# Fitting a nanobody to a DUF4440 domain-containing protein

The site on this DUF4440 domain-containing protein poses a problem of mixed chemistry. Its strands display valine, leucine and tryptophan side chains among polar ones, and charged groups lie close by. A binder must cover the nonpolar surface without leaving polar groups cut off from both water and a partner.

Target sequence: MTSIIQNSSPVDVVKAFIACVRTKDVEHMRKMMHPKATACLIRENEPHFKPLAEAIDPLAKAEQELVEVSWDEVEHIDGEYATVWATWSMHWDGELHQLGSSSYSCWKSPLSGWIILTMSDVARPPNDTVRV

Starting nanobody (VHH) sequence: EVQLVESGGGVVQPGGSLRLSCAASGSTSNVGLMAWYRQAPGKQRELVALIVKGEGPLSADSVKGRFTISRVNAKDTVYLQMNSLRPEDTALYYCYMFQMKGGKVKRYWGQGTLVTVSS

A model of the two together, with the target as the first chain:
Amino acid sequence: MTSIIQNSSPVDVVKAFIACVRTKDVEHMRKMMHPKATACLIRENEPHFKPLAEAIDPLAKAEQELVEVSWDEVEHIDGEYATVWATWSMHWDGELHQLGSSSYSCWKSPLSGWIILTMSDVARPPNDTVRV
Amino acid sequence: EVQLVESGGGVVQPGGSLRLSCAASGSTSNVGLMAWYRQAPGKQRELVALIVKGEGPLSADSVKGRFTISRVNAKDTVYLQMNSLRPEDTALYYCYMFQMKGGKVKRYWGQGTLVTVSS
């Protein structure tokens, strides 16, 4: 019997994953990703590679209120594989702290439905004009 | 261009209630976040409550259980219901809107509405 949760689209999974930043629910985030999921974070014009679990685990202990907002999501699906692109922002304690873009790759697990395999993003300081 | 106008501030006794309103006008598409902030004299502005597009409301720990942000349908109006008011809630309350379009973001602030809690 297929669960209604297992019918979520790749973009729905990514949006749910992002929403967990606010609640700091890293346990739920781990259920939406492969245990070996990886991240590549571009900061100050340098790529940084790490397991995705390592990137999210500190959220549980963060003292700041963290709010990530995403928009302009684009989803492409080829069978059991998908990508999701999004533009995003992060507010810390009510102040806009970062802007960026992200790319997620996802896999349709036979047991779990869509889960995240990789995430990469770029982040930059806020300004009124985004560099092209 | 967006304009935000707050209303509903005033003087109230401790334990009382107020409801603040924030009306947005202008080009109000693509709103990602709306929020209420407050600033008491000589203090830093602090987040009171927020609502993110597609998510439920969130109140800051200092007011959790007492203040609730809400939005009426798909309107460009948000409210702050303030219950069990305390003297430390005295502040100028600001509405905030975070708007996104493509690679550009805009931040809008209202002029504020004063809330005074005193006996």

Each chain is numbered sequentially, not by an antibody convention. All structures and effects on binding are computed estimates, untested by experiment. Each variant is built on the best design so far, called the template, and is compared with it.

## Alanine in place of Gly56, threonine in place of Arg107

In the binder's CDR2, the backbone of Gly56 hydrogen-bonds to target Arg22. In CDR3, Arg107 rests against target Leu96 and forms a salt bridge with target Asp128. In the variant with alanine at 56 and threonine at 107, predicted binding is preserved.

Ala56 keeps the hydrogen bond, while Thr107 loses the salt bridge and only grazes Leu96, suggesting that this bridge contributes little. The starting design remains the template.

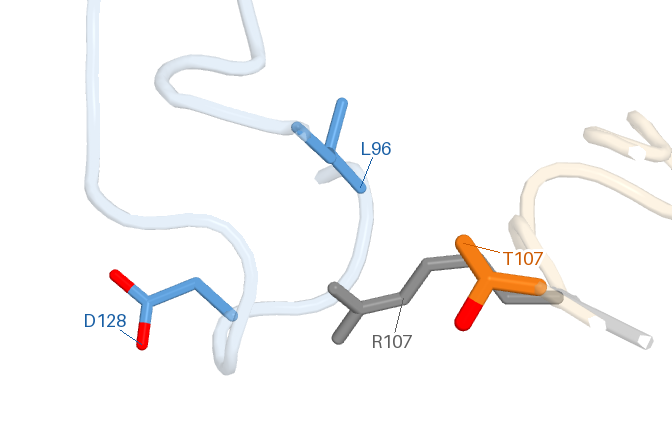
Threonine in place of Arg107 near target Leu96 and Asp128, with the old side chain gray, the new one orange and target residues blue. Throughout, dashed lines are the polar contacts of just the one model drawn; the discussion ignores those that don't recur across predictions.

## Tyrosine in place of Leu33

Leu33, in CDR1, lies against target His91. With tyrosine here, the binder is predicted to hold the target less firmly.

No reliable pose emerges, so crowding by the larger ring is only a possible explanation. Leucine stays.

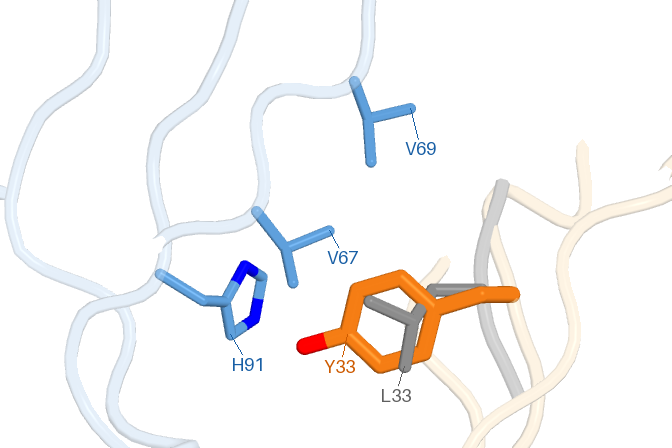
Tyrosine in place of Leu33, overlaid on the template's pose, with target Val67, Val69 and His91.

## Glutamate in place of Lys104, threonine in place of Arg107

In CDR3, Lys104 only brushes target Val130, while Arg107 meets target Leu96 and Asp128. Grafting glutamate at 104 and threonine at 107 onto the template leaves its modeled grip about unchanged.

Glu104 skims target Thr129, and Thr107 skims Leu96. Neither positive charge appears essential, and neither replacement is kept.

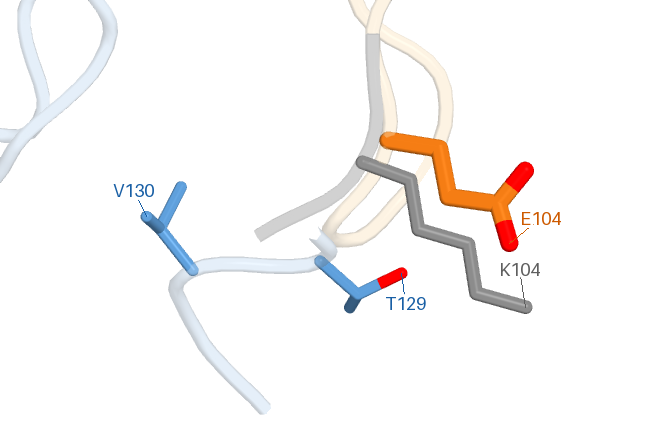
Glutamate in place of Lys104, with target Thr129 and Val130.

## Tyrosine in place of Gly56, valine in place of Phe98

Gly56 bonds through its backbone to target Arg22, and Phe98 of CDR3 nestles among target Trp71, Ser89, His91 and Leu96. In the variant with tyrosine at 56 and valine at 98, predicted binding is greatly diminished.

The binder cannot be placed with confidence. Valine may leave a gap, or tyrosine may not fit, but this pair cannot separate the two effects. Both are dropped.

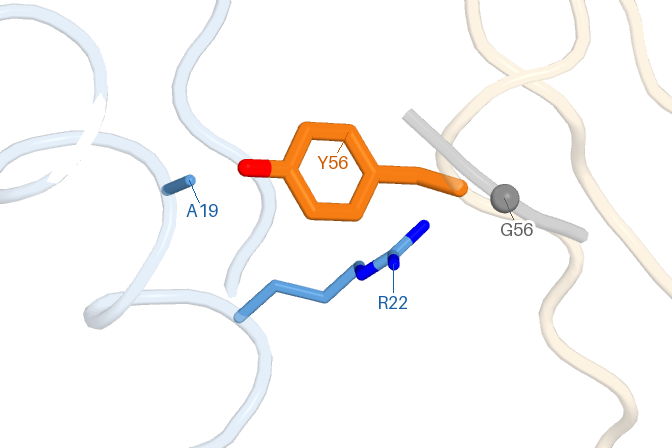
Tyrosine in place of Gly56, overlaid on the template's pose, with target Ala19 and Arg22.

## Histidine in place of Phe98

Here the only change is to Phe98, the ring that touches target Trp71, Ser89, His91 and Leu96. With histidine, the binder is expected to hold the target far less firmly.

The pose is uncertain, but the loss belongs to this one position. A smaller, more polar ring probably covers the patch poorly. The template keeps phenylalanine.

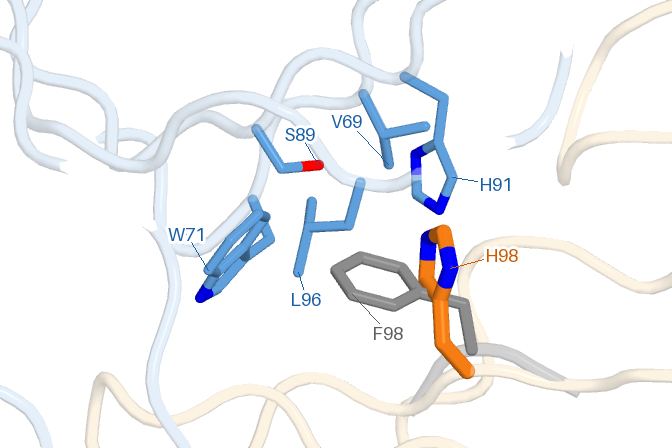
Histidine in place of Phe98, overlaid on the template's pose, with target Val69, Trp71, Ser89, His91 and Leu96.

## Valine in place of Met100, arginine in place of Gly103

In CDR3, Met100 leans on target Trp71, and Gly103 scarcely reaches target Val130. Grafting valine at 100 and arginine at 103 onto the template greatly improves its predicted grip.

Val100 still meets Trp71. Binder Leu33, Leu50 and Phe98 gain contacts with target Val67, Arg22 and Val69, respectively, while binder Tyr37 loses its hydrogen bond to the backbone of target Gly94. Arg103 sits near target Arg124, a pairing of like charges that does not explain the gain. Adding a branched side chain and removing a flexible glycine may favor a better-fitting loop shape, though this variant cannot divide the credit. It becomes the template.

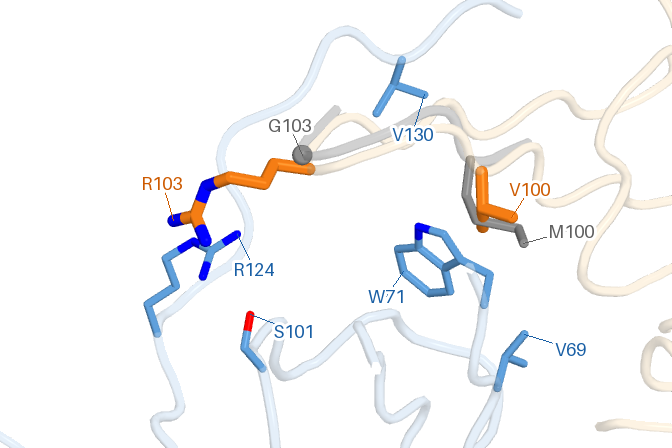
Valine in place of Met100 and arginine in place of Gly103, with target Val69, Trp71, Ser101, Arg124 and Val130.

## Isoleucine in place of Leu50, methionine in place of Phe98

Leu50 of CDR2 now touches target Arg22 and Val67, and Phe98 touches target Val69, Ser89, His91 and Leu96. In the variant with isoleucine at 50 and methionine at 98, computed binding is sharply diminished.

There is no dependable pose to inspect. Both replacements are nonpolar, which suggests that shape matters at one or both positions. Neither is carried forward.

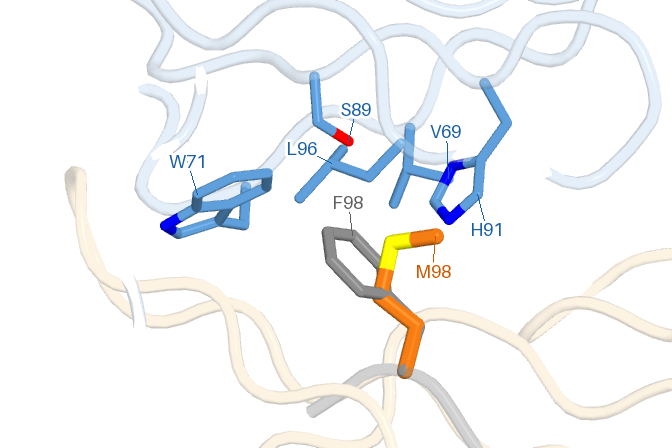
Methionine in place of Phe98, overlaid on the template's pose, with target Val69, Trp71, Ser89, His91 and Leu96.

## Aspartate in place of Leu58

Leu58, in CDR2, lies along Arg22 on a target helix. With aspartate here, the binder is predicted to hold the target more firmly.

Asp58 keeps that contact and adds a salt bridge to Arg22, the likely source of the gain, since leucine offers nothing to a positive charge. Binder Lys53 also comes to rest on target Trp71, and binder Tyr108 on target Val132. The template now carries Asp58, Val100 and Arg103.

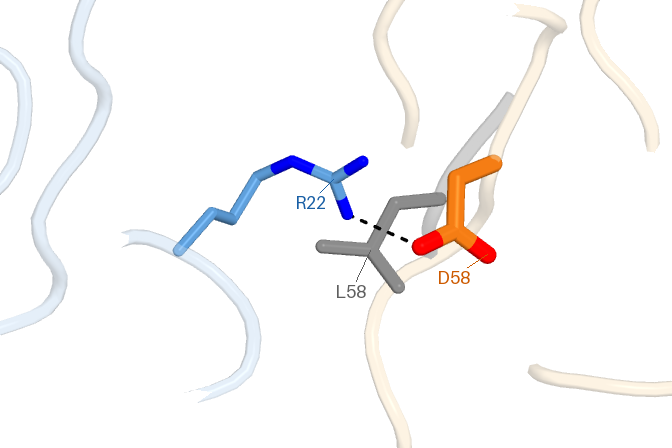
Aspartate in place of Leu58, with target Arg22.

## Threonine in place of Arg107

In this template, Arg107 contacts target Leu96 and hydrogen-bonds to the backbone of target Asp128. Grafting in threonine alone leaves the modeled grip essentially unchanged.

Thr107 hardly reaches Leu96, and binder Tyr108 leaves target Val132, while binder Phe98 picks up target Trp71. The arginine's contacts again seem dispensable, and the template stays as it is.

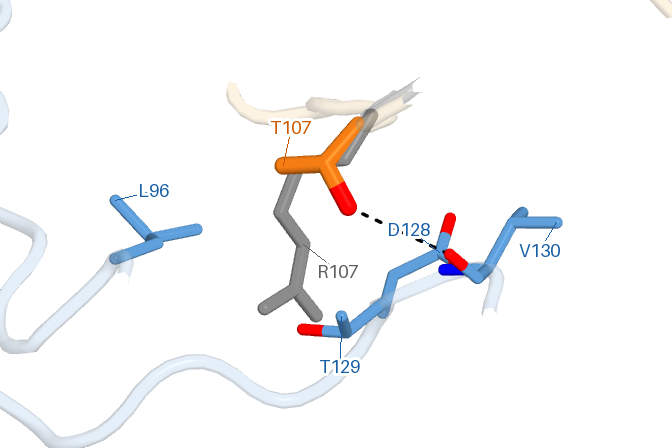
Threonine in place of Arg107, with target Leu96, Asp128, Thr129 and Val130.

## Glycine in place of Arg103

Binder Arg103 sits close to the positive charge of target Arg124. In the variant that restores glycine, predicted binding is greatly diminished.

The pose shifts. Binder Gly103 and Val105 form backbone hydrogen bonds with target Val130 and Asp128, but binder Gly102 loses its bonds to target Trp71 and Asp72, and Phe98 trades target Val69 for Trp71. This reversal isolates Arg103 as important in the template despite its neighbor's charge, perhaps because glycine lets the loop settle elsewhere. Arginine stays.

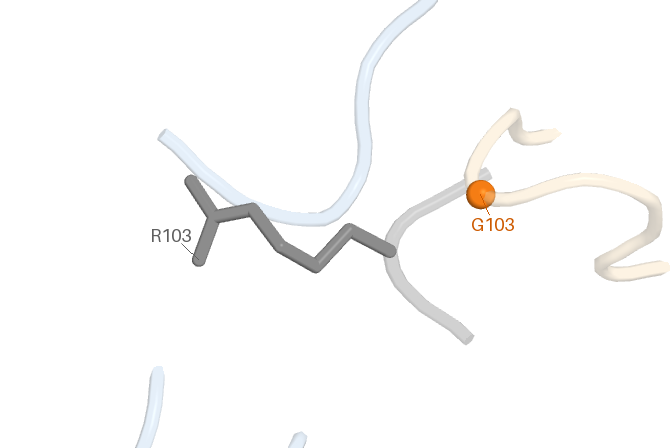
Glycine in place of Arg103, with the template overlaid on the variant's pose.

## Valine in place of Gly32, lysine in place of Val100

Gly32 of CDR1 just grazes target Val69, and Val100 rests on target Trp71. With valine at 32 and lysine at 100, the binder is expected to hold the target less firmly.

Val32 meets target Val69 and Trp71, and Lys100 keeps Trp71 while forming a salt bridge with target Asp72. However, the pose moves: binder Lys53, Glu55 and Phe98 lose their packing against target Trp71, Ala19 and Val69, respectively, and binder Glu46 approaches the like charge of target Glu65. The local gains apparently cost more elsewhere, and both replacements are dropped.

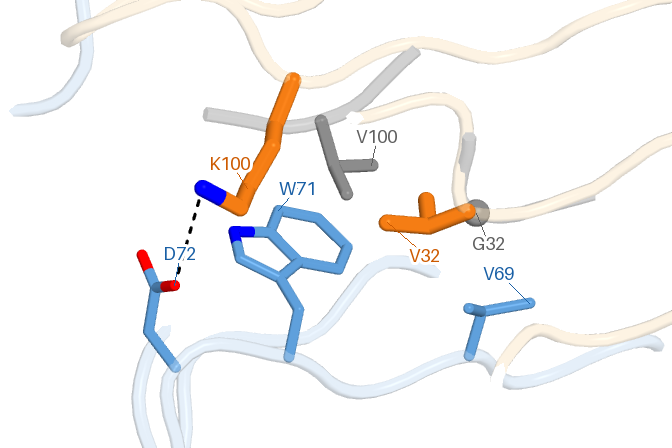
Lysine in place of Val100 and valine in place of Gly32, with target Val69, Trp71 and Asp72.

## Tyrosine in place of Leu33, glutamate in place of Lys104

Leu33 now contacts target Val67, while Lys104 has no steady partner on the target. Grafting tyrosine at 33 and glutamate at 104 onto the template leaves its predicted grip about the same.

Tyr33 spans target Val67, Val69 and His91, and Glu104 makes no lasting contact. Binder Phe98 loses target Val69 and binder Tyr108 loses target Val132, which may offset the ring's wider reach. The pair is not adopted.

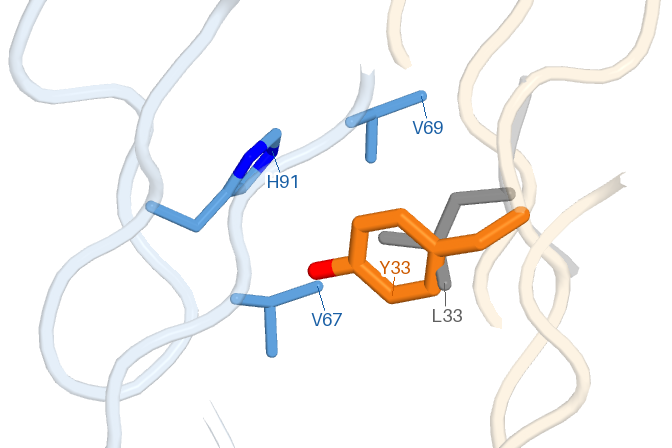
Tyrosine in place of Leu33, with target Val67, Val69 and His91.

## Serine in place of Phe98

Phe98 covers target Val69, Ser89, His91 and Leu96. In the serine variant, computed binding is greatly diminished.

No trustworthy pose is found. A small polar side chain presumably leaves most of the ring's space unfilled, and phenylalanine stays.

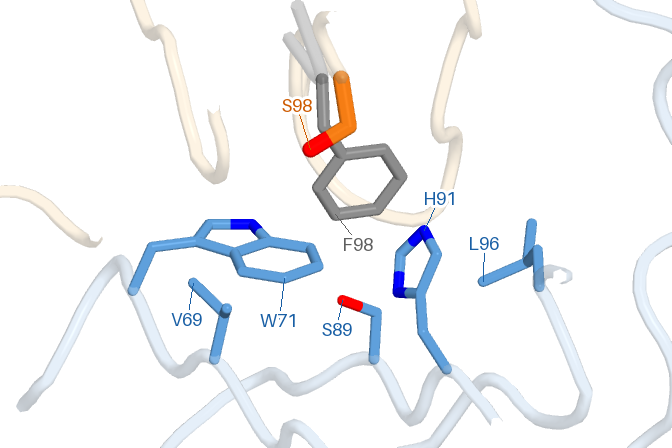
Serine in place of Phe98, overlaid on the template's pose, with target Val69, Trp71, Ser89, His91 and Leu96.

## Tyrosine in place of Leu33, keeping Lys104

Leu33, which touches target Val67, is now replaced on its own. With tyrosine, the binder is predicted to hold the target far less firmly.

Tyr33 contacts target Val69 and hydrogen-bonds to target His91, but the pose shifts. Despite new framework contacts, binder Leu50 loses target Arg22 and Val67, and binder Lys53 loses target Trp71. In both tyrosine variants of this template, the ring seems to gain contacts at other residues' expense. The contacts do not explain why it is tolerated alongside Glu104. Leucine stays.

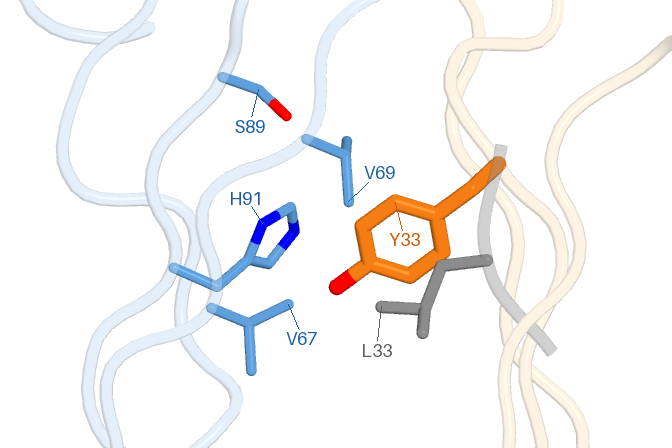
Tyrosine in place of Leu33, with target Val67, Val69, Ser89 and His91.

## Isoleucine in place of Val52

Val52, in CDR2, sits against target Val69. Grafting isoleucine onto the template here leaves its modeled grip about unchanged.

Ile52 reaches target Val67 as well as Val69, while binder Tyr108 loses target Val132. There seems to be room for the extra carbon but no net benefit, so valine remains.

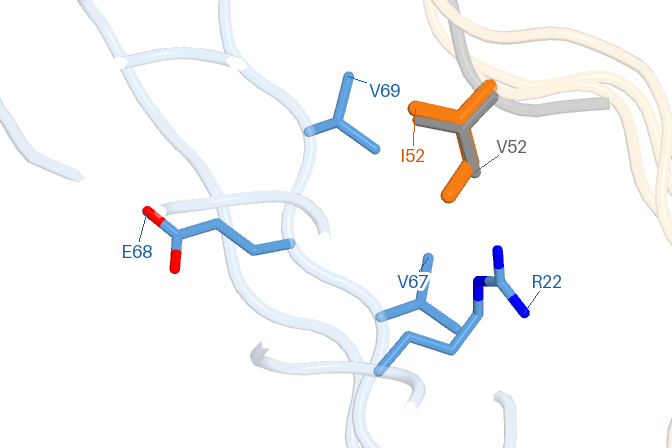
Isoleucine in place of Val52, with target Arg22, Val67, Glu68 and Val69.

## Tyrosine in place of Phe98

This replacement adds a hydroxyl to the ring that contacts target Val69, Ser89, His91 and Leu96. In this variant, predicted binding is greatly diminished.

Without a reliable pose the cause is uncertain, but the hydroxyl may find neither room nor a hydrogen-bonding partner. The template is retained.

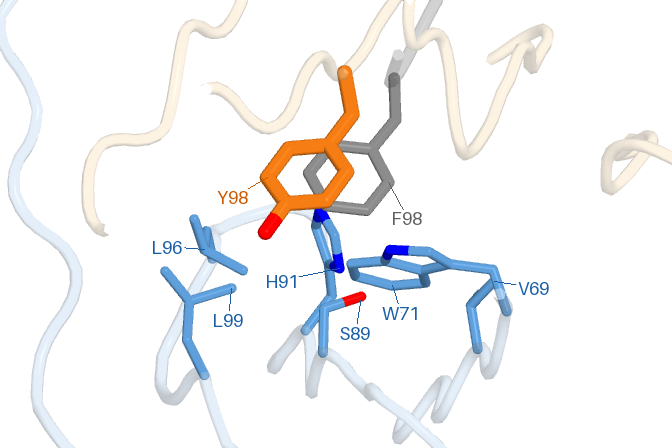
Tyrosine in place of Phe98, overlaid on the template's pose, with target Val69, Trp71, Ser89, His91, Leu96 and Leu99.

## The resulting design

The best design has aspartate in place of Leu58, valine in place of Met100 and arginine in place of Gly103. It is predicted to bind far better than the starting nanobody, and its interface is modeled with confidence.

Final sequence: EVQLVESGGGVVQPGGSLRLSCAASGSTSNVGLMAWYRQAPGKQRELVALIVKGEGPDSADSVKGRFTISRVNAKDTVYLQMNSLRPEDTALYYCYMFQVKGRKVKRYWGQGTLVTVSS

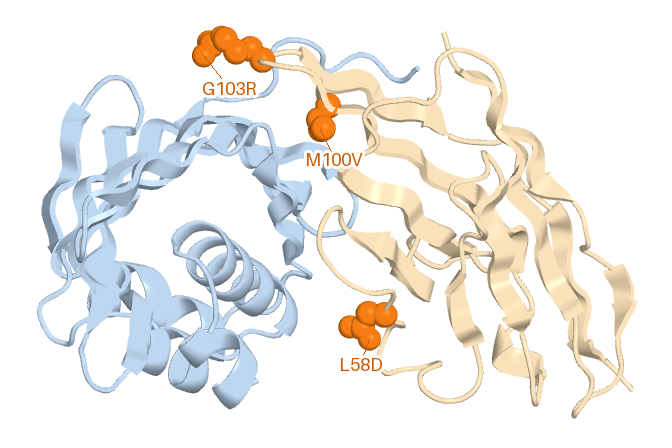
The whole final complex, with the target pale blue, the binder pale orange and the side chains that differ from the start as orange spheres.

## What this target wants from a binder

The predictions favor phenylalanine at binder position 98, against target Val69, Ser89, His91 and Leu96. Histidine, serine and even tyrosine are very costly there, as are the paired replacements that include valine or methionine. Around this ring, the favored design uses aliphatic side chains: Leu33 and Leu50 on target Val67, Val52 on target Val69, and Val100 on target Trp71. Isoleucine serves about as well at 52, and the separate contribution of Val100 is unknown.

Among the polar contacts, the predictions favor aspartate at 58, which joins binder Glu55 in pairing with target Arg22. They strongly prefer arginine to glycine at 103, possibly because it keeps the backbone of binder Gly102 bonded to target Trp71 and Asp72. Binder positions 104 and 107 tolerate the replacements tried.

The models argue against replacing Phe98, restoring Gly103, introducing Tyr33 alone, or combining Val32 with Lys100. On this surface, they give little reward for a new hydrogen bond or salt bridge that comes with a shifted pose and the loss of established packing.